The target is a DUF3885 domain-containing protein from Brevibacillus.

Target sequence: MNITKIVEGIWGKKWSPSEDMEQDIECDTALLEHSHFVAERFPQKSFNLDRFPLQIKNQTVFEQVNIFFDMTDDNPTLIQSYLREEEKFKQVFRKLWAYNSVWIETSLPNVNVEMAADALDSESKKIRVKEIYSQLKASGSKSMRIINLHDFELFLELGLREKVSTVFIFEDMKICVWSNFDFTLPLYSDDDKYTELLQRICTTEGIYLRSLTD

Starting minibinder sequence: MKISRDDLEILANEALFEYNKQARRAGTYKPSFENYLAIKIKLNKALIKLRKSGKEYDNEKEVIDLLIKELK

Structure prediction before any mutation:
Amino acid sequence: MNITKIVEGIWGKKWSPSEDMEQDIECDTALLEHSHFVAERFPQKSFNLDRFPLQIKNQTVFEQVNIFFDMTDDNPTLIQSYLREEEKFKQVFRKLWAYNSVWIETSLPNVNVEMAADALDSESKKIRVKEIYSQLKASGSKSMRIINLHDFELFLELGLREKVSTVFIFEDMKICVWSNFDFTLPLYSDDDKYTELLQRICTTEGIYLRSLTD
Amino acid sequence: MKISRDDLEILANEALFEYNKQARRAGTYKPSFENYLAIKIKLNKALIKLRKSGKEYDNEKEVIDLLIKELK
Repeated sequence: MNITKIVEGIWGKKWSPSEDMEQDIECDTALLEHSHFVAERFPQKSFNLDRFPLQIKNQTVFEQVNIFFDMTDDNPTLIQSYLREEEKFKQVFRKLWAYNSVWIETSLPNVNVEMAADALDSESKKIRVKEIYSQLKASGSKSMRIINLHDFELFLELGLREKVSTVFIFEDMKICVWSNFDFTLPLYSDDDKYTELLQRICTTEGIYLRSLTD
Repeated sequence: MKISRDDLEILANEALFEYNKQARRAGTYKPSFENYLAIKIKLNKALIKLRKSGKEYDNEKEVIDLLIKELK
């Protein structure tokens, strides 16, 4: 079960980290580290999922309209505002979940699992993330197939909350999505017909699929 | 203390988290895909340097602070 082969099949090319990252590399997650490389190689097939249709270039405006999980500081109003925005991404991802076999590559084995668990608001989620952490550590793997919606959303929440980096591979539609910072998720879409569908899905949920070529 | 390879990766992710939090609170955070990539490249180079040094560190905070320094 090698996620690299799935991704190479989508891209039609063998994946290899950059020379700078391969020299005596102590950090190993090639796919997670290389969303920018994918964007450089396939610019017409690369996008950002974002709450805003264009990049906000004015830093003052950016600071006014952004919201970060770590900046909610246990304030119930800020938490509710964050969760409303998070739900928009969850709805897009649920629609992708419905039509795809889903694989991930994740940094979960390389984070403080108690810190990751602390970002989750139910005891069952805290238990589940620790179970998956132990499974990945024992297998020595950073990739897995996701077979149920609860685990899928768990990794999405952790990614959006910036605690665990994860790339999601939607195998049937040939879409790759990297969790990242600032509610801005790099995305690769191989097939133009699904790119058009994805754009309609995103807009319906208040999320935009921004092209990198403009 | 002697820090294993796995420990270094865990501490590196904690350093990235803390660096971003500090930058956001200070108003110096510059979000962009290029900035994210630059941060990951710097972090990887810092990890390689720490691993090759063979140095022992007093505690995890010392390593996190060194990694954050490399990100600035």

Nothing here was measured in a lab: every structure and every effect is a computed prediction.

The first design is F17E+R25M+K40R. In the starting binder, Phe17 rests against target Asp70, Met115 and Lys163, Arg25 touches target Met71 and pairs with Asp73, and Lys40 forms a salt bridge with target Glu33. Put simply, these substitutions are predicted to make the binder stick less tightly. No reliable pose emerges to explain why, though a glutamate beside target Asp70 could be repelled. The starting binder remains the parent sequence.

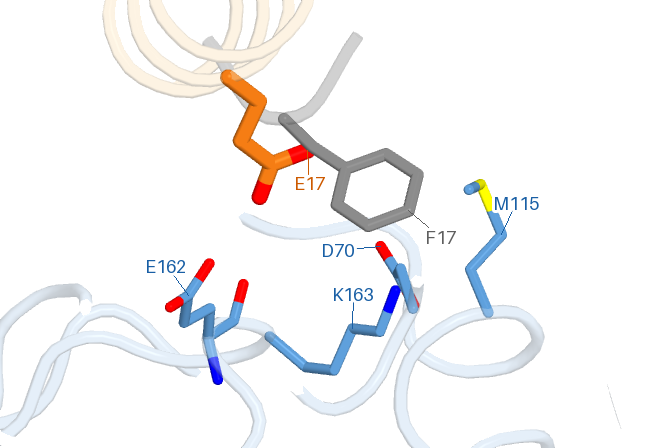
F17E near target Asp70, Met115 and Lys163, with the old side chain gray, the new one orange and target residues blue. These views use one predicted model apiece and draw its polar contacts as dashes; only those that persist from model to model count as bonds in the text.

E9V+R25K changes binder Glu9, which hydrogen-bonds to target Asn110 and pairs with Lys142, along with binder Arg25, the partner of target Asp73. For this variant, the modelled interface binds about the same, so the parent sequence stays. Val9 and Lys25 still touch target Asn110 and Met71, respectively. Both salt bridges disappear, suggesting that they contribute little or that new packing elsewhere compensates.

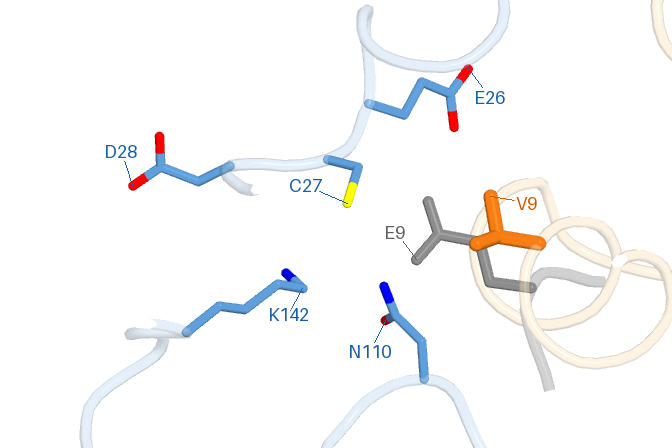
E9V near target Asn110 and Lys142.

S32G+Y36K+L37Y alters a loop serine with no lasting contact and two residues of the binder's second helix: Tyr36, against target Asn180 and Phe181, and Leu37, against target His36. This variant gains predicted affinity and becomes the parent sequence. Lys36 forms a salt bridge with target Asp182 and hydrogen-bonds to the Phe181 backbone, Tyr37 adds a hydrogen bond to target His36, and Gly32 only grazes the surface. The new polar pairings probably help, though no substitution can be credited alone.

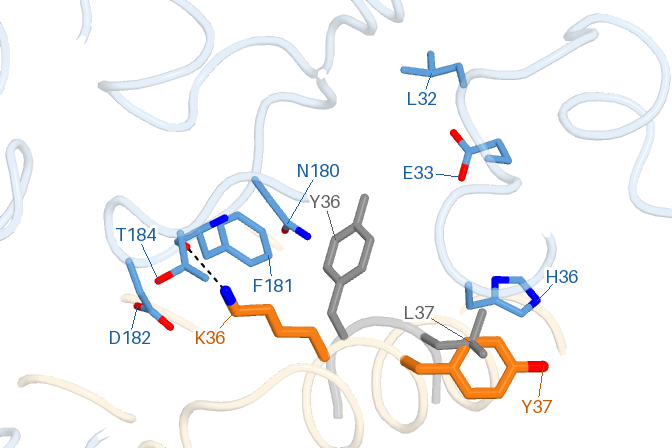
Y36K and L37Y near target His36, Phe181 and Asp182.

In F33E+K40W, binder Phe33 starts out against target His36, while binder Lys40 now just brushes target Glu33. The model suggests that the pair leaves affinity higher than before, and both are carried forward. The binder's new Glu33 hydrogen-bonds to target Asn180. Trp40 lies against target Met21 and Ile25 and hydrogen-bonds to target Glu33. Tryptophan plausibly suits this mixed patch because it offers both a broad nonpolar face and a hydrogen-bond donor.

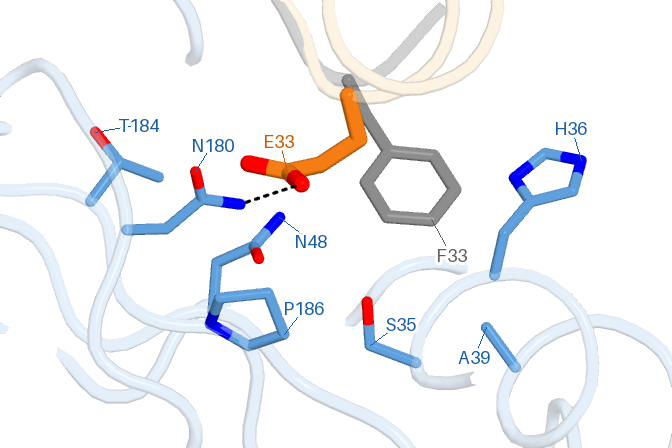
F33E near target His36 and Asn180.

E14N+R24G acts on the binder's first helix. Glu14 hydrogen-bonds to target Asn112, and Arg24 lies on target Phe68 while pairing with Asp70, Glu162 and Asp182. The combination is worth a look, because it severely impairs predicted binding. The variant cannot be placed with confidence, but glycine leaves that acidic cluster without its positive partner and may also loosen the helix.

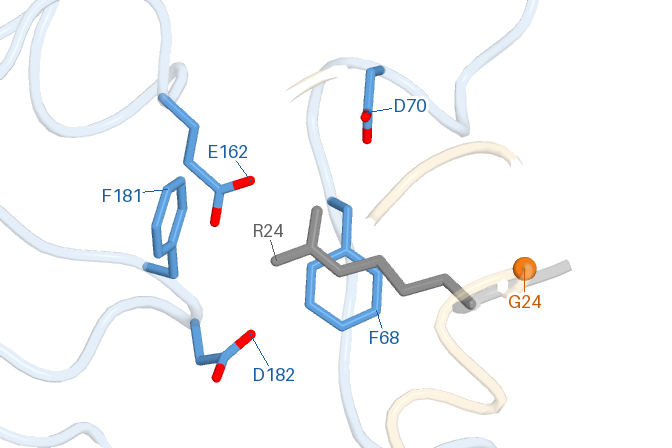
R24G laid onto the parent's pose, near target Phe68, Asp70, Glu162 and Asp182.

I10T+F17W replaces binder Ile10, which touches target Asn110, Val111 and Asn112, and binder Phe17, still against target Asp70, Met115 and Lys163. Put simply, the binder is expected to stick more tightly, and this becomes the parent sequence. Thr10 keeps only the Val111 contact. Trp17 meets target Val111, Met115 and Lys163 and hydrogen-bonds to the backbone at Glu162 and Lys163. Its ring NH, which phenylalanine lacks, may help anchor it on this partly polar surface.

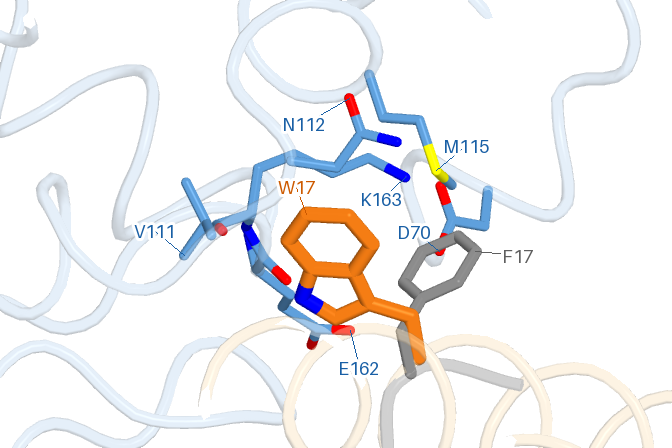
F17W near target Val111, Met115, Glu162 and Lys163.

R24Y+W40S changes a residue on each binder helix. Arg24 pairs with target Glu162 and Asp182, and Trp40 covers target Met21, Ile25, Cys27 and Glu33. For this variant, the interface is predicted to bind far worse. There is no dependable pose to inspect, but tyrosine cannot supply arginine's charge, and serine is probably too small to cover the tryptophan's patch.

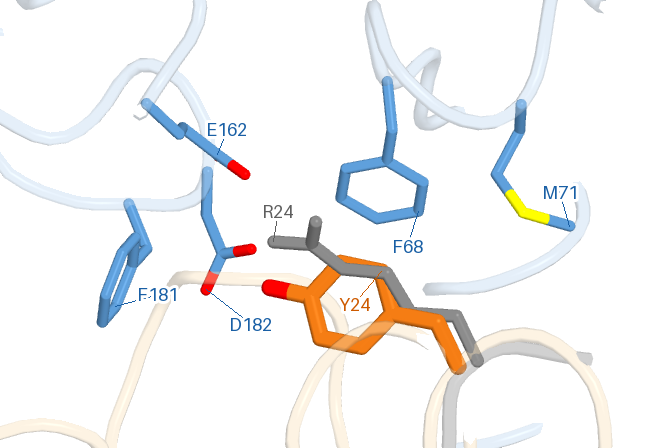
R24Y laid onto the parent's pose, near target Phe68, Glu162 and Asp182.

R25E+K30N reverses the charge of binder Arg25, beside target Met71 and Asp73, and replaces binder Lys30, a loop residue that skims target Gln59. The variant suffers a large loss of computed affinity. Glu25 holds no stable contact, Asn30 hydrogen-bonds to the backbone of target Ile56, and the binder shifts, giving up contacts with target Asn110 and Val111. Since lysine was tolerated at binder position 25, repulsion from target Asp73 is a likelier cause than the missing salt bridge alone.

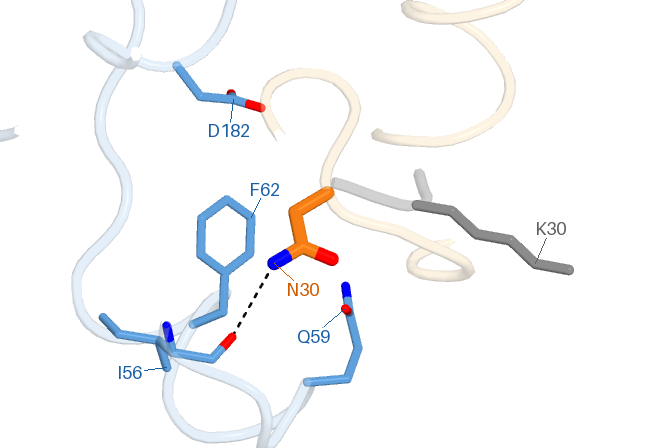
K30N near target Ile56 and Gln59.

K36R+K45E+I48E runs along the binder's second helix. Lys36 engages target Phe181 and Asp182, Lys45 pairs with target Glu22 and Asp24, and Ile48 sits against target Ile25 and Glu26. The model suggests that affinity ends up lower than before. Arg36 keeps the salt bridge but loses the backbone hydrogen bond, neither glutamate finds a lasting partner, and binder Trp40 and Ile41 come off target Ile25. This acidic target loop probably repels the added negative charges.

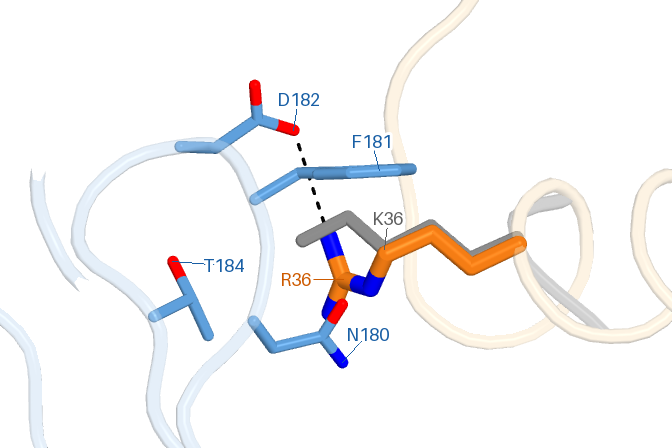
K36R near target Phe181 and Asp182.

L47K is a single substitution on the binder's second helix, where Leu47 has no consistent contact with the target. It merits a look because it improves predicted binding, and it joins the parent sequence. Lys47 only just reaches target Glu33. Elsewhere, binder Trp17 gains a hydrogen bond to target Asp70, while binder Glu9 loses its bonds to target Asn110 and Lys142 and sits near the like-charged target Glu33. Extra positive charge may suit this acidic neighborhood, but the contacts do not clearly explain the gain.

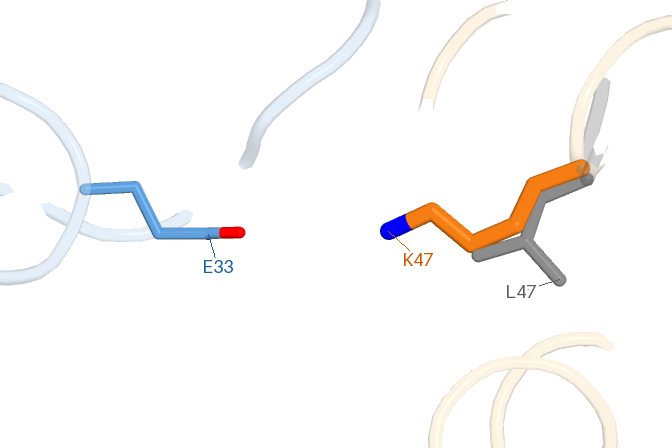
L47K near target Glu33.

Y37I+W40K replaces two binder aromatics: Tyr37, against target His36 and Phe37, and Trp40, spread over target Met21, Ile25, Glu33 and Phe37. Put simply, the modelled binder sticks far less tightly. Ile37 retains only His36, and Lys40 makes glancing contact with target Glu33 and Ser35. Binder Ile41 and Asn44 also lose target Ile25, which suggests that the large rings help seat this whole stretch of helix.

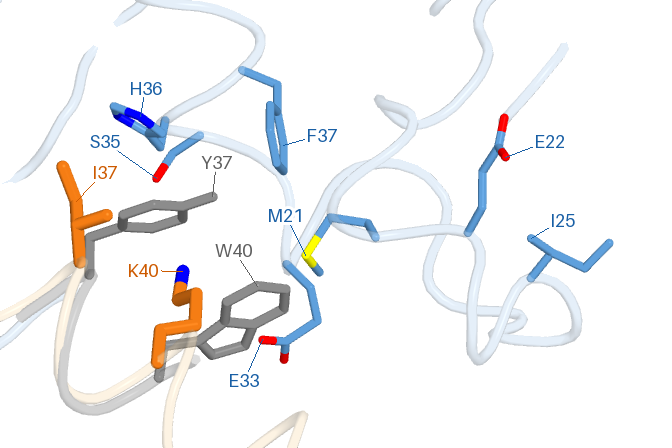
W40K and Y37I near target Met21, Ile25, Glu33, His36 and Phe37.

Y37T+W40M changes the same two binder residues, whose rings both touch target Phe37. For this variant, the computed interface binds much worse. Thr37 reaches only target His36, and Met40 settles on nothing. Methionine is nonpolar but flexible, so the patch may need tryptophan's flat shape and hydrogen bond as well as its greasiness, though the tyrosine's loss could also contribute.

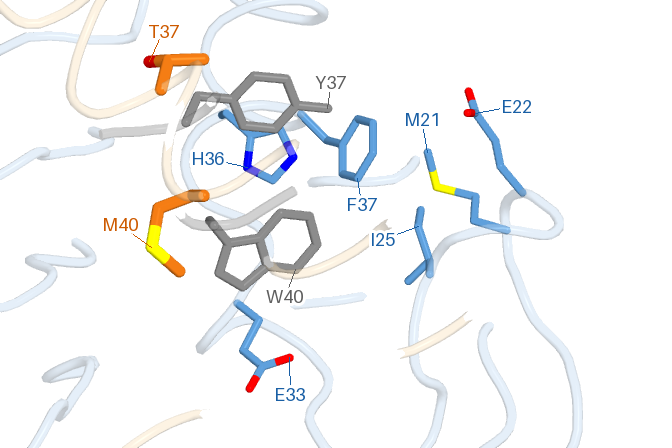
W40M and Y37T near target Met21, Ile25, His36 and Phe37.

In W17F+Y29L, binder Trp17 starts with a hydrogen bond to target Asp70, while Tyr29, in the binder's loop, lies against target Phe62 and hydrogen-bonds to Asp182. The variant is predicted to lose a great deal of affinity. Phe17 touches target Glu162 and Lys163 but misses Asp70 and Met115, and Leu29 keeps only its backbone hydrogen bond to target Gln59. Each substitution removes both packing and a side-chain hydrogen bond, so either could be responsible.

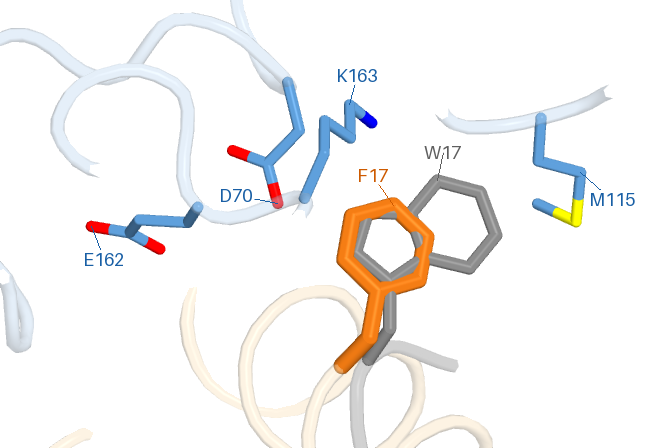
W17F near target Asp70, Met115, Glu162 and Lys163.

R25K+N44Q swaps two binder residues for close relatives. Arg25 contacts target Asp70, Met71 and Asp73, and Asn44 touches target Ile25 and hydrogen-bonds to the Glu26 backbone. The model suggests that affinity stays about where it was, and the parent sequence is kept. Lys25 and Gln44 lose the polar bonds but still rest on target Met71 and Ile25, respectively. Those bonds appear dispensable when packing and charge are preserved.

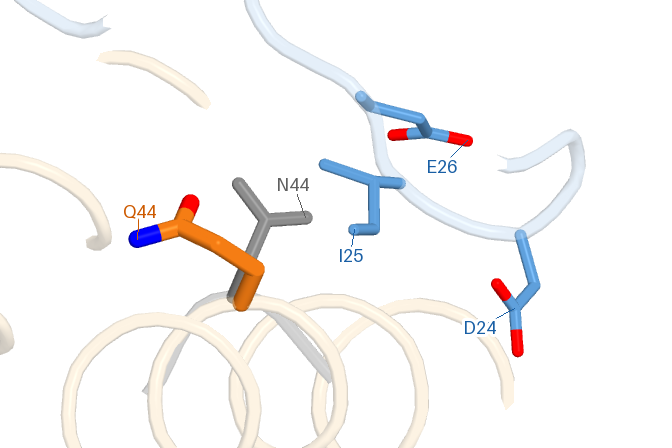
N44Q near target Asp24, Ile25 and Glu26.

N13H+W17Y alters binder Asn13, which hydrogen-bonds to the backbone of target Asn110, and binder Trp17, set among target Asp70, Met115 and Lys163. The pair is instructive because it sharply weakens predicted binding. His13 touches target Ser107 instead, while Tyr17 lies against target Glu162 and Lys163 and hydrogen-bonds to Ser165. Like phenylalanine in this parent sequence, tyrosine misses Asp70 and Met115, hinting that the ring's reach matters as well as its ability to donate a hydrogen bond.

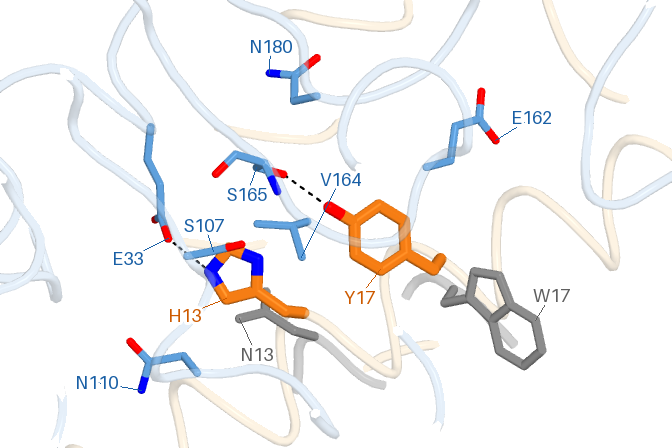
W17Y and N13H near target Ser107, Asn110, Glu162 and Ser165.

W17F+R24K+Y37I changes three binder sites: Trp17 by target Asp70 and Met115, Arg24 between target Glu162 and Asp182, and Tyr37 on target His36 and Phe37. Put simply, the binder is expected to hold on less tightly. Phe17 again misses Asp70 and Met115, Lys24 keeps its packing but pairs only with Glu162, and Ile37 loses target Phe37. Each replacement does just part of the old job, and the losses may add up.

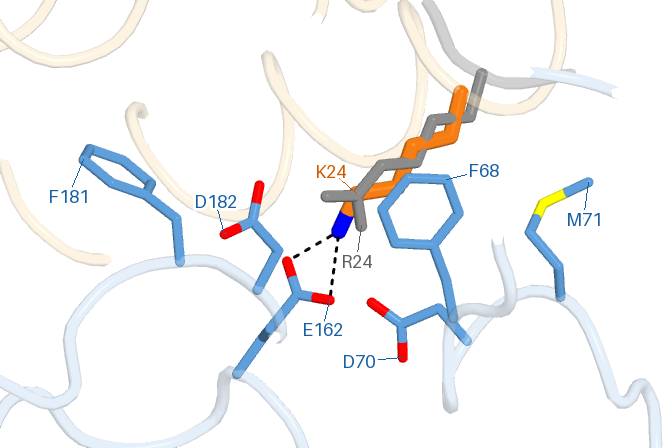
R24K near target Phe68, Met71, Glu162 and Asp182.

R24M+Y37L replaces binder Arg24, which lies across target Phe68 and Met71 as well as pairing with two acids, and binder Tyr37, next to target His36 and Phe37. For this variant, the predicted interface binds worse. Met24 preserves the packing but makes neither salt bridge, and Leu37 touches only His36. Nonpolar contact alone seems insufficient at binder position 24, although the missing tyrosine ring may share the blame.

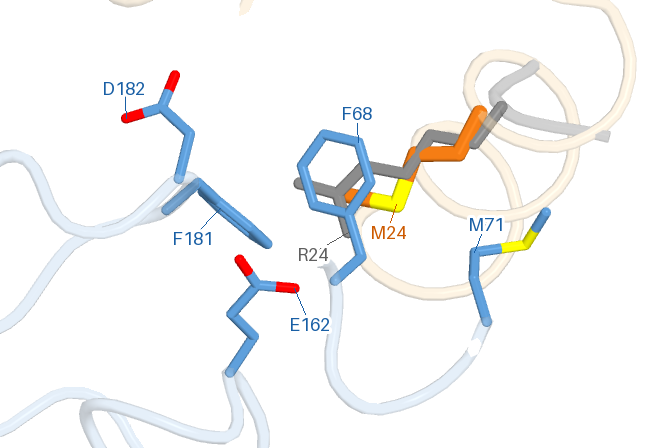
R24M near target Phe68, Met71, Glu162 and Asp182.

The best design overall carries I10T+F17W+S32G+F33E+Y36K+L37Y+K40W+L47K. It is predicted to bind far better than the starting binder, with a confidently modelled interface.

Final sequence: MKISRDDLETLANEALWEYNKQARRAGTYKPGEENKYAIWIKLNKAKIKLRKSGKEYDNEKEVIDLLIKELK

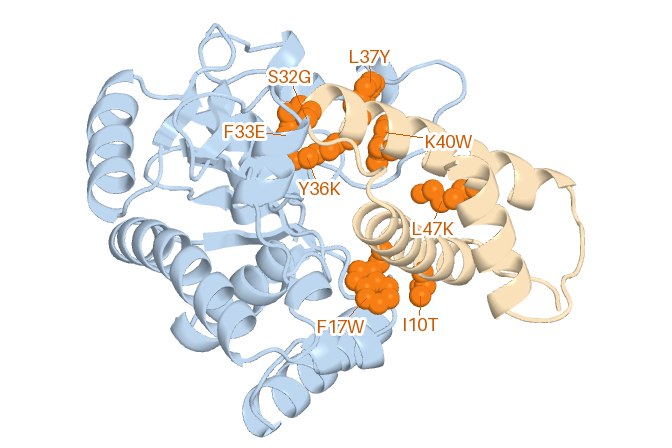
The final complex, with the target pale blue, the binder pale orange and side chains that differ from the start as orange spheres.

For this target, the predictions favor large aromatic side chains on the partly nonpolar patches and positive charges beside the acids. Most substitutions came in groups, so individual roles are inferences. On the binder's first helix, the preferred residues are Trp17, spanning target Asp70, Met115 and Lys163, and Arg24, pairing with both target Glu162 and Asp182. Binder Tyr29 and Lys36 converge on that same Asp182. Along the second helix, Tyr37 covers target His36 and Phe37, and Trp40 covers target Met21 and Ile25 while hydrogen-bonding to target Glu33. Binder Lys47 improves predicted binding despite little direct contact.

There appears to be some freedom at binder positions 9 and 44, and lysine can stand in at 25. The predictions disfavor designs that shrink the aromatics at binder positions 17, 29, 37 and 40, replace Arg24, or put glutamate at 17, 25, 45 or 48, where it faces the target's own acidic residues.